Student: The target is a thiamine-binding protein domain-containing protein: MRLRVEFTTEPFDLDEAPPHALVAREVIEGAELDAVDVGPFGNTVEGGADSVLTAVDALLRKALDAGATRVSLQVNVIGEEEGG

The starting nanobody is: QVQLQESGGGLVQAGGSLRLSCAVSGIISNLGRMYWYRQAPGKQRELVAIIFQSGLTNYADSAKGRFTISRDNTKNTVYLQMDNLKPEDTAVYYCNAYRRGVDYWGQGTQVTVSS

The two are predicted to dock like this:
């Protein structure tokens, strides 16, 4: 099962990325994922379910720890993993 | 190759409503995140709203409760419904598409709210 997770961390900062956004970025860039798309105020990740859910657990814990007051996310099934 | 054209701006009295549109053309398969920003004279550009490919939305504090971002993927168009407009909302509004590290910007549409 392959997943896509789209998420934001708040509060937003227009001048520079806040600590919770930087920590979330580090988590998803360091994870074993098929695709990572970091944007100025939102992120998208794709991969196998175990890898994505592990990354989601870590980003939630670390972003909240770093001062996020809200993490908004949507999880979608985008297919199945092929053997390989 | 991706082109964005904003429309729907204009002059409106305080308390009124406007709906902005952002038409997307060019090589547009699977655009990802779309944004609305605004910039008032003498101020920095600020985020207004975000919509993701799968429909997740979020808003800056200044827009919450008054503005609604939406998209129609069949028309490749993103909208910003702005209700209960205030003079402080006067700005040039820009739509922005972001995918794979690349930003695409429209030229902006002026919104002017008079008292």
């Amino acid at each position: 099962m392959r997943l896509r997770v789209e998420f934001t961390t708040e509060p937003f900062d227009l001048d520079e990325a806040p600590p919770h956004a930087l920590v979330a970025r580090e988590v998803i860039e360091g994870a074993e994922l098929d695709a990572v798309d970091v944007g100025p105020f939102g992120n998208t990740v794709e991969g196998g379910a175990d890898s994505v859910l592990t990354a989601v657990d870590a980003l939630l814990r670390k972003a909240l720890d770093a001062g996020a007051t809200r993490v908004s996310l949507q999880v979608n099934v985008i297919g199945e993993e092929e053997g390989g | 190759q991706v082109q964005l054209q904003e429309s729907g701006g204009g002059l409106v009295q305080a308390g009124g409503s406007l709906r902005l549109s952002c038409a997307v053309s060019g090589i547009i398969s699977n655009l990802g995140r779309m944004y609305w920003y605004r910039q008032a004279p003498g101020k920095q550009r600020e985020l207004v709203a975000i919509i993701f490919q799968s429909g997740l939305t979020n808003y800056a504090d200044s827009a919450k409760g008054r503005f609604t971002i939406s998209r129609d993927n069949t028309k490749n168009t993103v909208y910003l419904q702005m209700d209960n407009l205030k003079p402080e909302d006067t700005a040039v509004y820009y739509c922005n598409a972001y995918r794979r590290g690349v930003d695409y910007w429209g030229q902006g549409t002026q919104v002017t709210v008079s008292s």

Where do they meet?

Tutor: The binder's CDR2 lies against the target strands carrying Glu6, Thr8 and Gln74. CDR1 and CDR3 meet the target's Asp37 to Thr44 stretch, while framework residues cover its Phe12 and Phe41. Numbering is sequential along each chain, not an antibody scheme. All structures and binding changes here are computed, not measured.

Student: If we introduce Tyr35Trp, Leu56Ile and Gly101Asn, should we expect improvement?

Tutor: No, expect a large decline from our baseline, the starting design. There, binder Tyr35 rests on target Pro40 and Phe41, Leu56 meets target Glu6, Leu73 and Gln74, and Gly101 has no steady partner. The mutant cannot be placed reliably, and no single edit can be blamed.

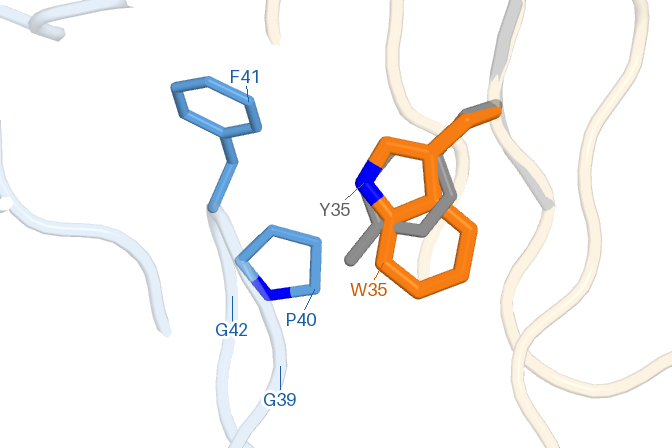
Tyr35Trp overlaid on the baseline pose near target Pro40 and Phe41, with the old side chain gray, the new orange and target residues blue. Here and below, any dashes link polar atoms that lie close in one sampled model; some don't hold up in repeat predictions, and the text doesn't count them.

Student: In which direction does Phe52Met push binding?

Tutor: Sharply downward, in the prediction. This CDR2 ring lies against target Glu6, Phe7, Thr8 and Gly42, and with methionine no dependable pose emerges. A flexible chain may be a poor substitute for that flat face.

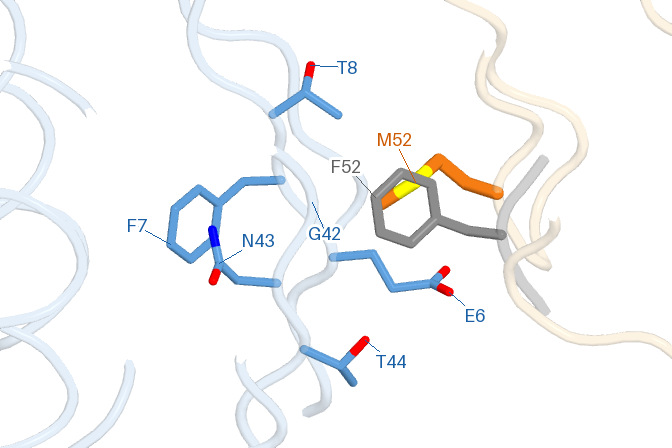
Phe52Met beside target Glu6, Phe7, Thr8 and Gly42.

Student: Before I order Asn58Leu, does it hurt binding?

Tutor: Yes, predicted binding suffers badly. Asn58 in CDR2 hydrogen-bonds to target Thr8 and Glu10 and touches Phe12. Leucine's side chain cannot make those bonds, which may be why the mutant's placement is uncertain.

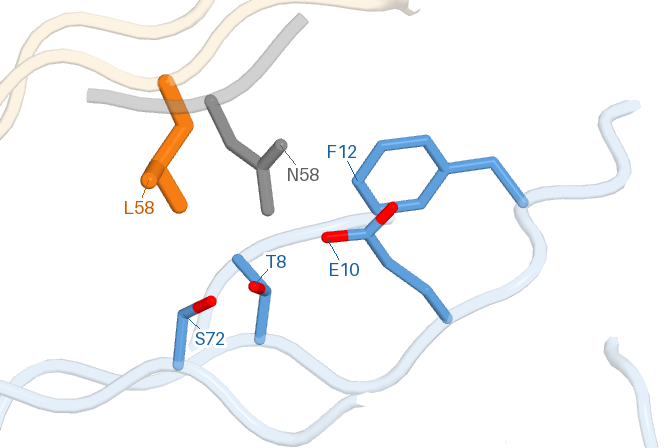
Asn58Leu beside target Thr8, Glu10 and Phe12.

Student: Good or bad for binding: Tyr35Pro, Leu56Tyr and Arg100Glu?

Tutor: Very bad, as modelled, with no trustworthy pose. Proline removes the ring covering target Pro40 and Phe41, tyrosine adds bulk near target Glu6, and glutamate puts negative charge where Arg100's backbone bonds to target Asp37. Any of these could contribute.

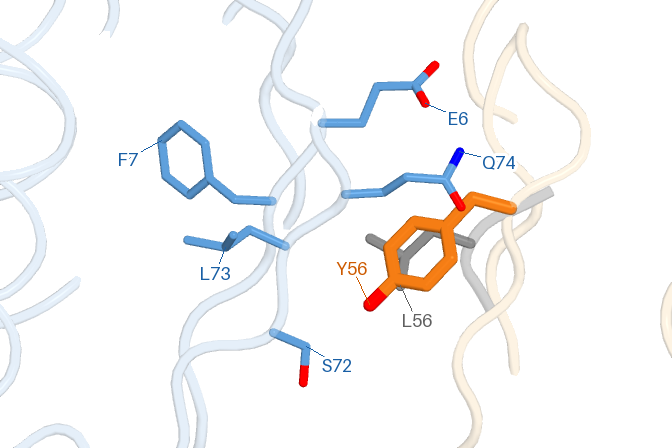
Leu56Tyr beside target Glu6, Leu73 and Gln74.

Student: Were the binder to carry Arg100Phe, how would it fare?

Tutor: Likely better than the baseline, so the edit is kept. This CDR3 position retains its backbone hydrogen bond to target Asp37, and the ring adds packing against target Val36 and Asp37. Covering that strand probably helps. Binder Leu56 also picks up target Phe7.

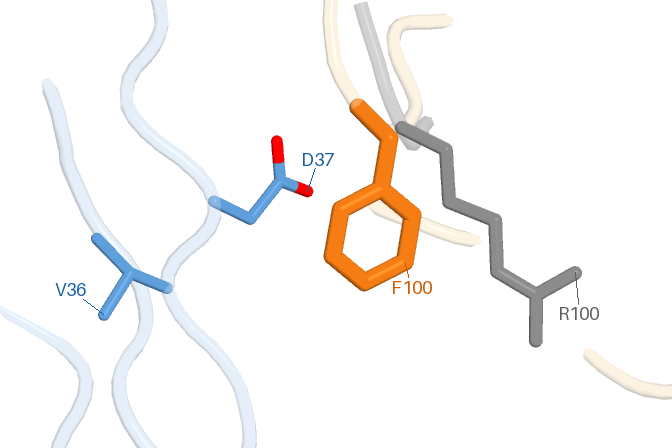
Arg100Phe beside target Val36 and Asp37.

Student: Should we expect Leu56Phe with Tyr98Trp to improve the binder?

Tutor: Yes, improvement is expected, and both join the baseline. Phe56 keeps target Glu6, Leu73 and Gln74 while trading Phe7 for Ser72. In CDR3, Trp98 preserves tyrosine's contacts along target Val38 to Pro40 and adds a hydrogen bond to Asp37. Binder Asn58 loses touch with target Phe12. Either larger side chain could be responsible for the gain.

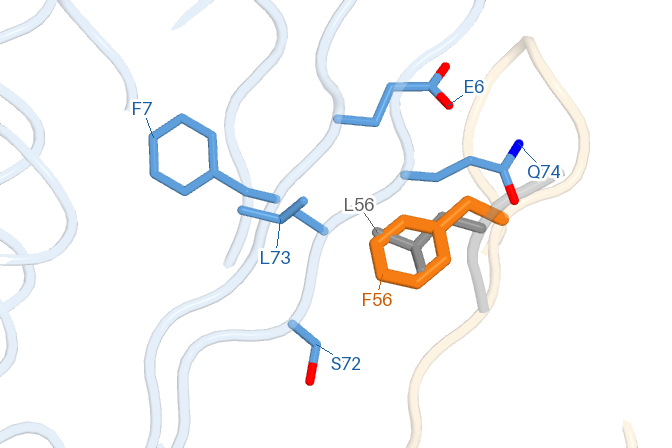
Leu56Phe beside target Glu6, Ser72, Leu73 and Gln74.

Student: Which way does Phe56Asn push binding?

Tutor: Far downward, by prediction, leaving no reliable pose. A small polar amide probably cannot cover the target surface that the ring spans, from Glu6 across to Leu73 and Gln74.

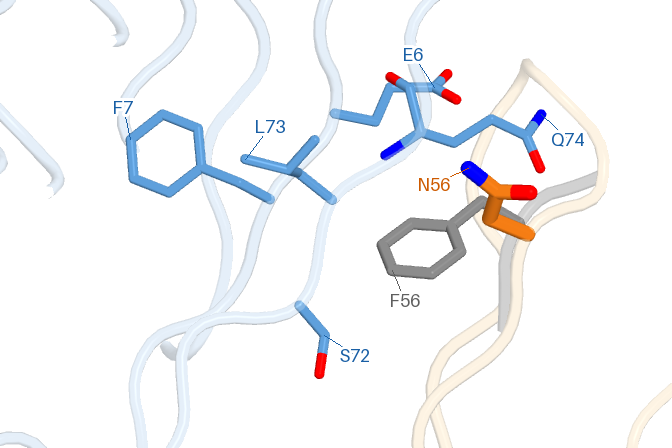
Phe56Asn overlaid on the baseline pose near target Glu6, Leu73 and Gln74.

Student: Before I order Arg33Gly, Gln53Asp and Phe100Tyr together, do they hurt?

Tutor: Yes, modelled binding suffers greatly. Arg33 in CDR1 hydrogen-bonds to target Thr44 and the backbone of Asp37 and Gly42, whereas glycine holds nothing. Asp53 swaps a backbone bond to target Glu6 for a salt bridge with Arg4. Tyr100 keeps its backbone bond but loses the packing along target Ala35 to Asp37. The new salt bridge and scattered gains elsewhere apparently cannot compensate.

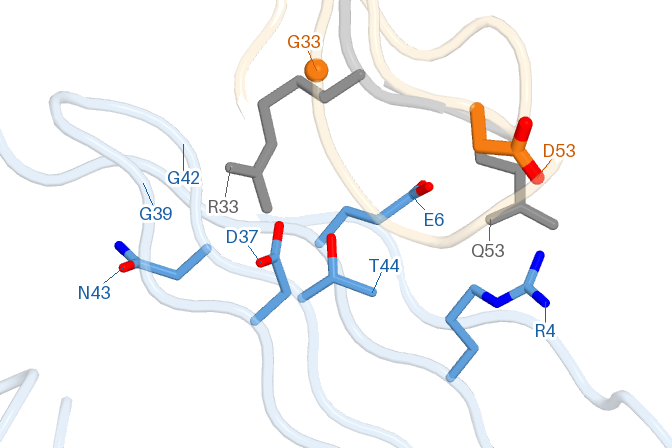
Arg33Gly and Gln53Asp beside target Arg4, Glu6, Asp37 and Thr44.

Student: Good or bad: Gln53Thr alone?

Tutor: Bad, according to the prediction. Gln53 in CDR2 bonds through its backbone to target Glu6, which threonine only grazes in this mutant. That lost bond may account for the decline.

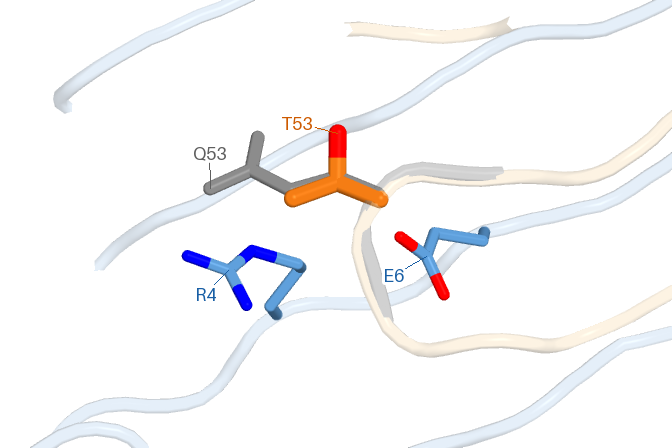
Gln53Thr beside target Arg4 and Glu6.

Student: How would a binder carrying Trp98Pro fare?

Tutor: Likely far worse than the baseline. Tryptophan bonds to target Asp37 and the Val38 backbone and lies over Gly39 and Pro40, while proline makes no lasting contact. Binder Arg33 gains a salt bridge to target Asp37 but loses its bonds to the target backbone, so the disturbance seems to spread.

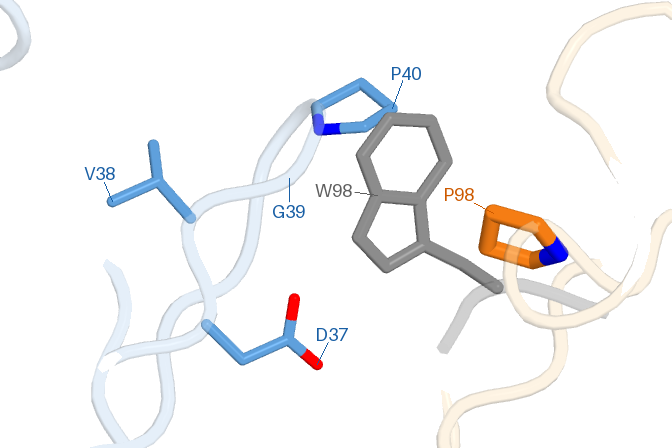
Trp98Pro beside target Asp37 to Pro40.

Student: If we introduce Trp98Ser instead, should we expect improvement?

Tutor: No, expect a steep decline. Serine merely brushes target Asp37, giving up the packing along Val38 to Pro40. Since serine lacks proline's backbone constraint, the missing ring is the likelier common cause.

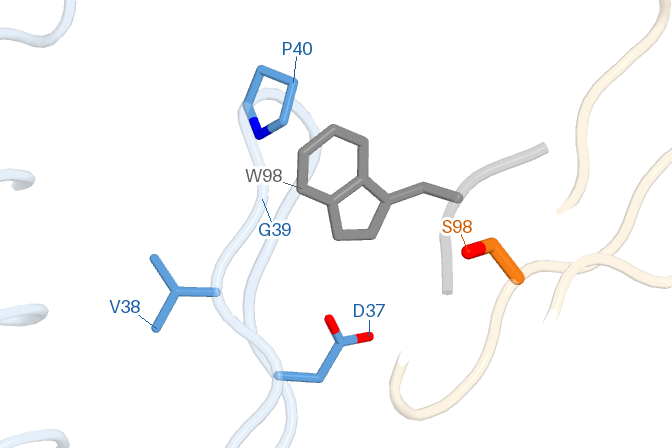
Trp98Ser beside target Asp37 to Pro40.

Student: In which direction do Arg33Gly, Phe52Leu and Phe56Tyr push binding?

Tutor: Strongly downward, as computed. The binder takes a different pose, with these positions leaving their usual partners for target Pro19, Leu22, Val23 and Glu26. That probably reflects losing the original fit more than finding a useful site.

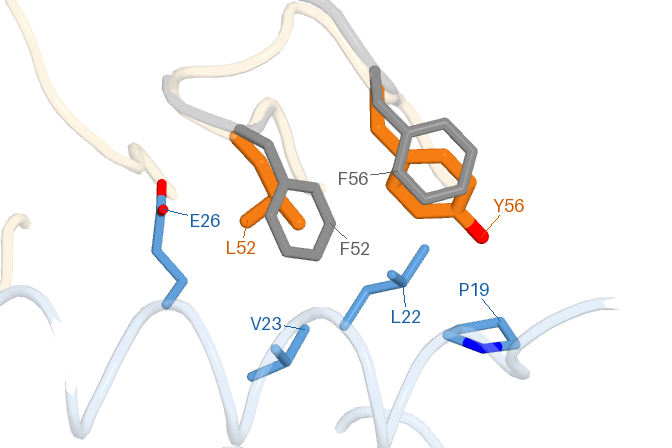
Phe52Leu and Phe56Tyr near target Pro19, Leu22, Val23 and Glu26, with the baseline laid onto the mutant's pose.

Student: Before Tyr35Phe, Ile50Thr and Phe52Val go on the order sheet, do they hurt?

Tutor: Yes, predicted binding falls a long way, and no convincing pose remains. Binder Tyr35 loses the hydroxyl that can bond to target Pro40's backbone, Ile50 turns polar beside target Phe41, and Phe52 gives up its ring over target Thr8 and Gly42. Their effects cannot be separated.

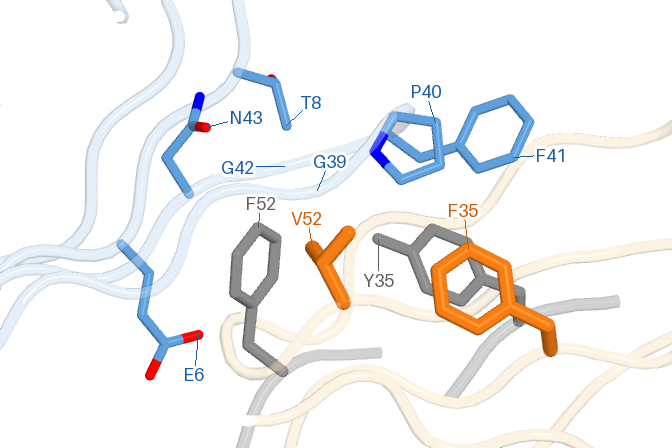
Phe52Val and Tyr35Phe beside target Thr8, Pro40, Phe41 and Gly42.

Student: Good or bad: Arg33Asp with Gln53Thr?

Tutor: Very bad, in the model. The binder shifts, bringing both residues to target Glu26, where Thr53 hydrogen-bonds and Asp33 meets a like charge. Aspartate cannot donate arginine's hydrogen bonds and would plausibly repel target Asp37 in the original pose.

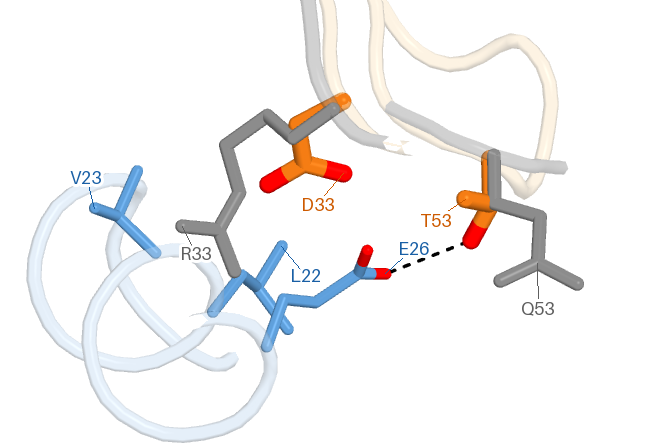
Arg33Asp and Gln53Thr near target Leu22, Val23 and Glu26, with the baseline laid onto the mutant's pose.

Student: Were the binder to carry Arg33Tyr, Tyr59Asn and Arg99Lys, how would it fare?

Tutor: Likely much worse than the baseline, with no credible placement. Binder Tyr59 and Arg99 only skim target Phe12 and Asp37, respectively, so losing Arg33's hydrogen bonds is the main suspect, though this mutant does not isolate it.

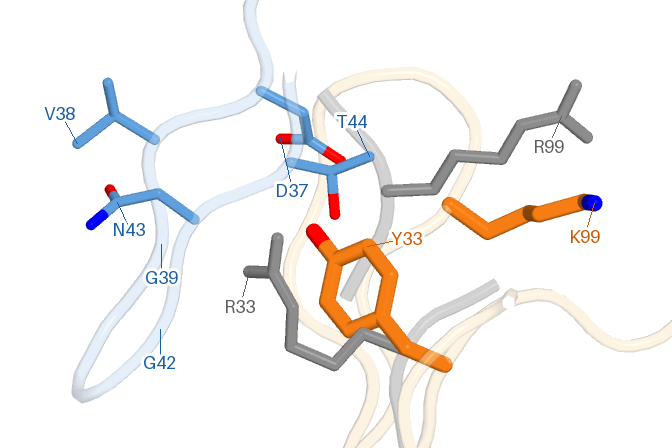
Arg33Tyr and Arg99Lys overlaid on the baseline pose near target Asp37, Gly42 and Thr44.

Student: On the present baseline, should we expect Phe52Met to improve things?

Tutor: No, expect a large decline again. Methionine still reaches target Glu6 and Gly42 but misses Thr8, and binder Ile50 comes off target Phe41. The ring seems to support its neighbor's packing as well as its own.

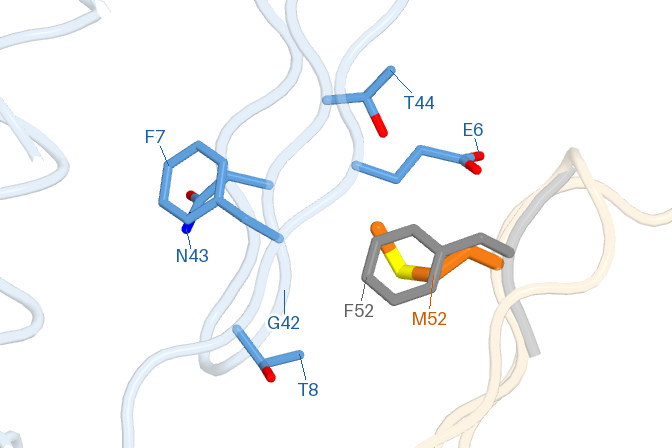
Phe52Met beside target Glu6, Thr8 and Gly42.

Student: Which way do Ile28Ser and Gln53Thr push binding?

Tutor: Far downward, in the prediction. Position 28 in CDR1 has no steady target contact either way, and Thr53 keeps the backbone bond to target Glu6. Elsewhere, salt bridges appear, while binder Tyr35, Ser54 and Phe100 lose target Phe41, Arg4 and Ala35, respectively. Contacts at the edited positions don't explain the drop.

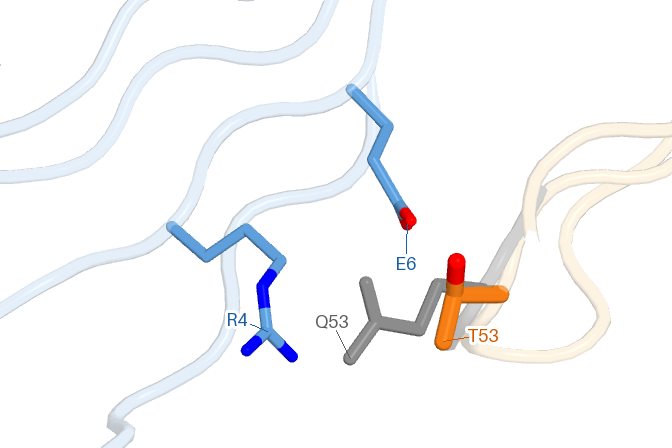
Gln53Thr beside target Arg4 and Glu6.

Student: Before I order Gly32Tyr, Gln53Thr and Asp103Glu, do they hurt binding?

Tutor: No, they are actually predicted to help, and all enter the baseline. Thr53 keeps the backbone bond to target Glu6 and adds one from its hydroxyl. Binder Arg33 gains a salt bridge with target Asp37, while Trp98 loses its bond to target Val38. Positions 32 in CDR1 and 103 in CDR3 have no steady target contact before or after. Since Gln53Thr alone is unfavorable, its companions may act indirectly, perhaps through loop shape.

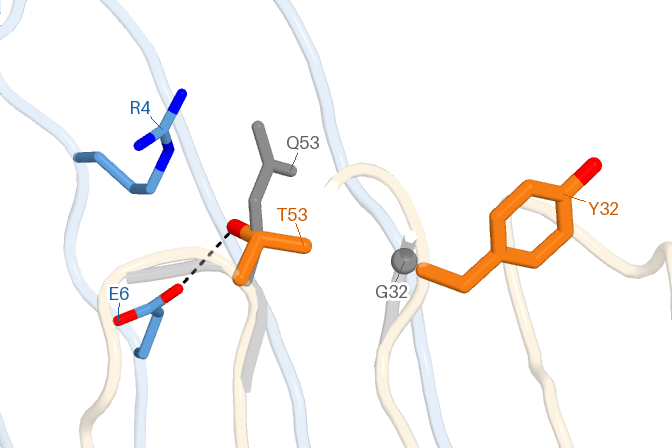
Gln53Thr and Gly32Tyr with target Arg4 and Glu6.

Student: Good or bad: Arg33Tyr with Trp98Asn?

Tutor: Very bad, by prediction. Tyr33 still bonds to target Thr44 and touches Gly42 and Asn43, but lacks arginine's hold on Asp37. Asn98 loses tryptophan's hydrogen bonds and hardly reaches target Pro40, which binder Tyr35 also releases. Together they appear to loosen the grip on that loop.

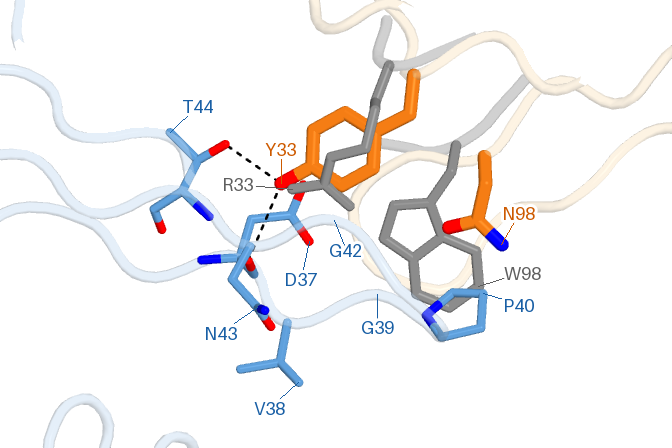
Arg33Tyr and Trp98Asn beside target Asp37, Pro40, Gly42 and Thr44.

Student: Which design comes out best overall?

Tutor: The one carrying Gly32Tyr, Gln53Thr, Leu56Phe, Tyr98Trp, Arg100Phe and Asp103Glu. It is predicted to bind far better than the start, with a confidently modelled interface: QVQLQESGGGLVQAGGSLRLSCAVSGIISNLYRMYWYRQAPGKQRELVAIIFTSGFTNYADSAKGRFTISRDNTKNTVYLQMDNLKPEDTAVYYCNAWRFGVEYWGQGTQVTVSS

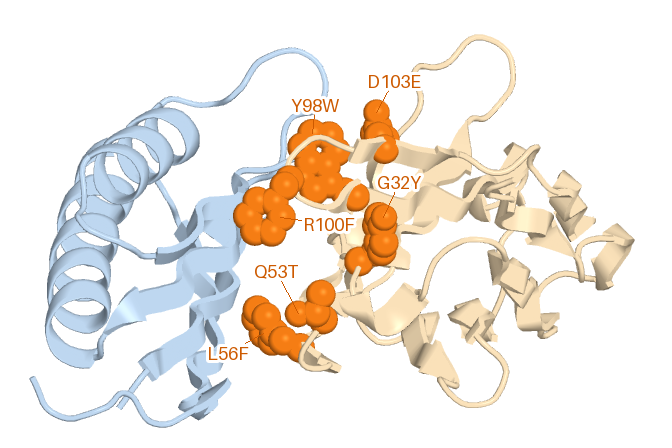
The final complex, with the target pale blue, the binder pale orange and side chains that differ from the start as orange spheres.

Student: So what does this target want from a binder?

Tutor: The predictions favor aromatic rings over its strands and loop: binder Phe52 against target Thr8 and Gly42, Phe56 against Ser72 to Gln74, Trp98 over Gly39 and Pro40, and Phe100 along Ala35 to Asp37. Binder Tyr35, Tyr37, Leu47 and Ile50 complete the cover over target Pro40, Phe41 and Phe12.

They also favor polar partners for the target's acids: binder Arg33 for Asp37 and the nearby backbone, Asn58 for Glu10, and Ser54 and Thr53 for Glu6, though threonine is favored only alongside Tyr32 and Glu103. They argue against removing the rings at binder positions 52, 56 and 98 or putting leucine at 58. Replacing Arg33 looks costly too, although every such mutant carries other edits.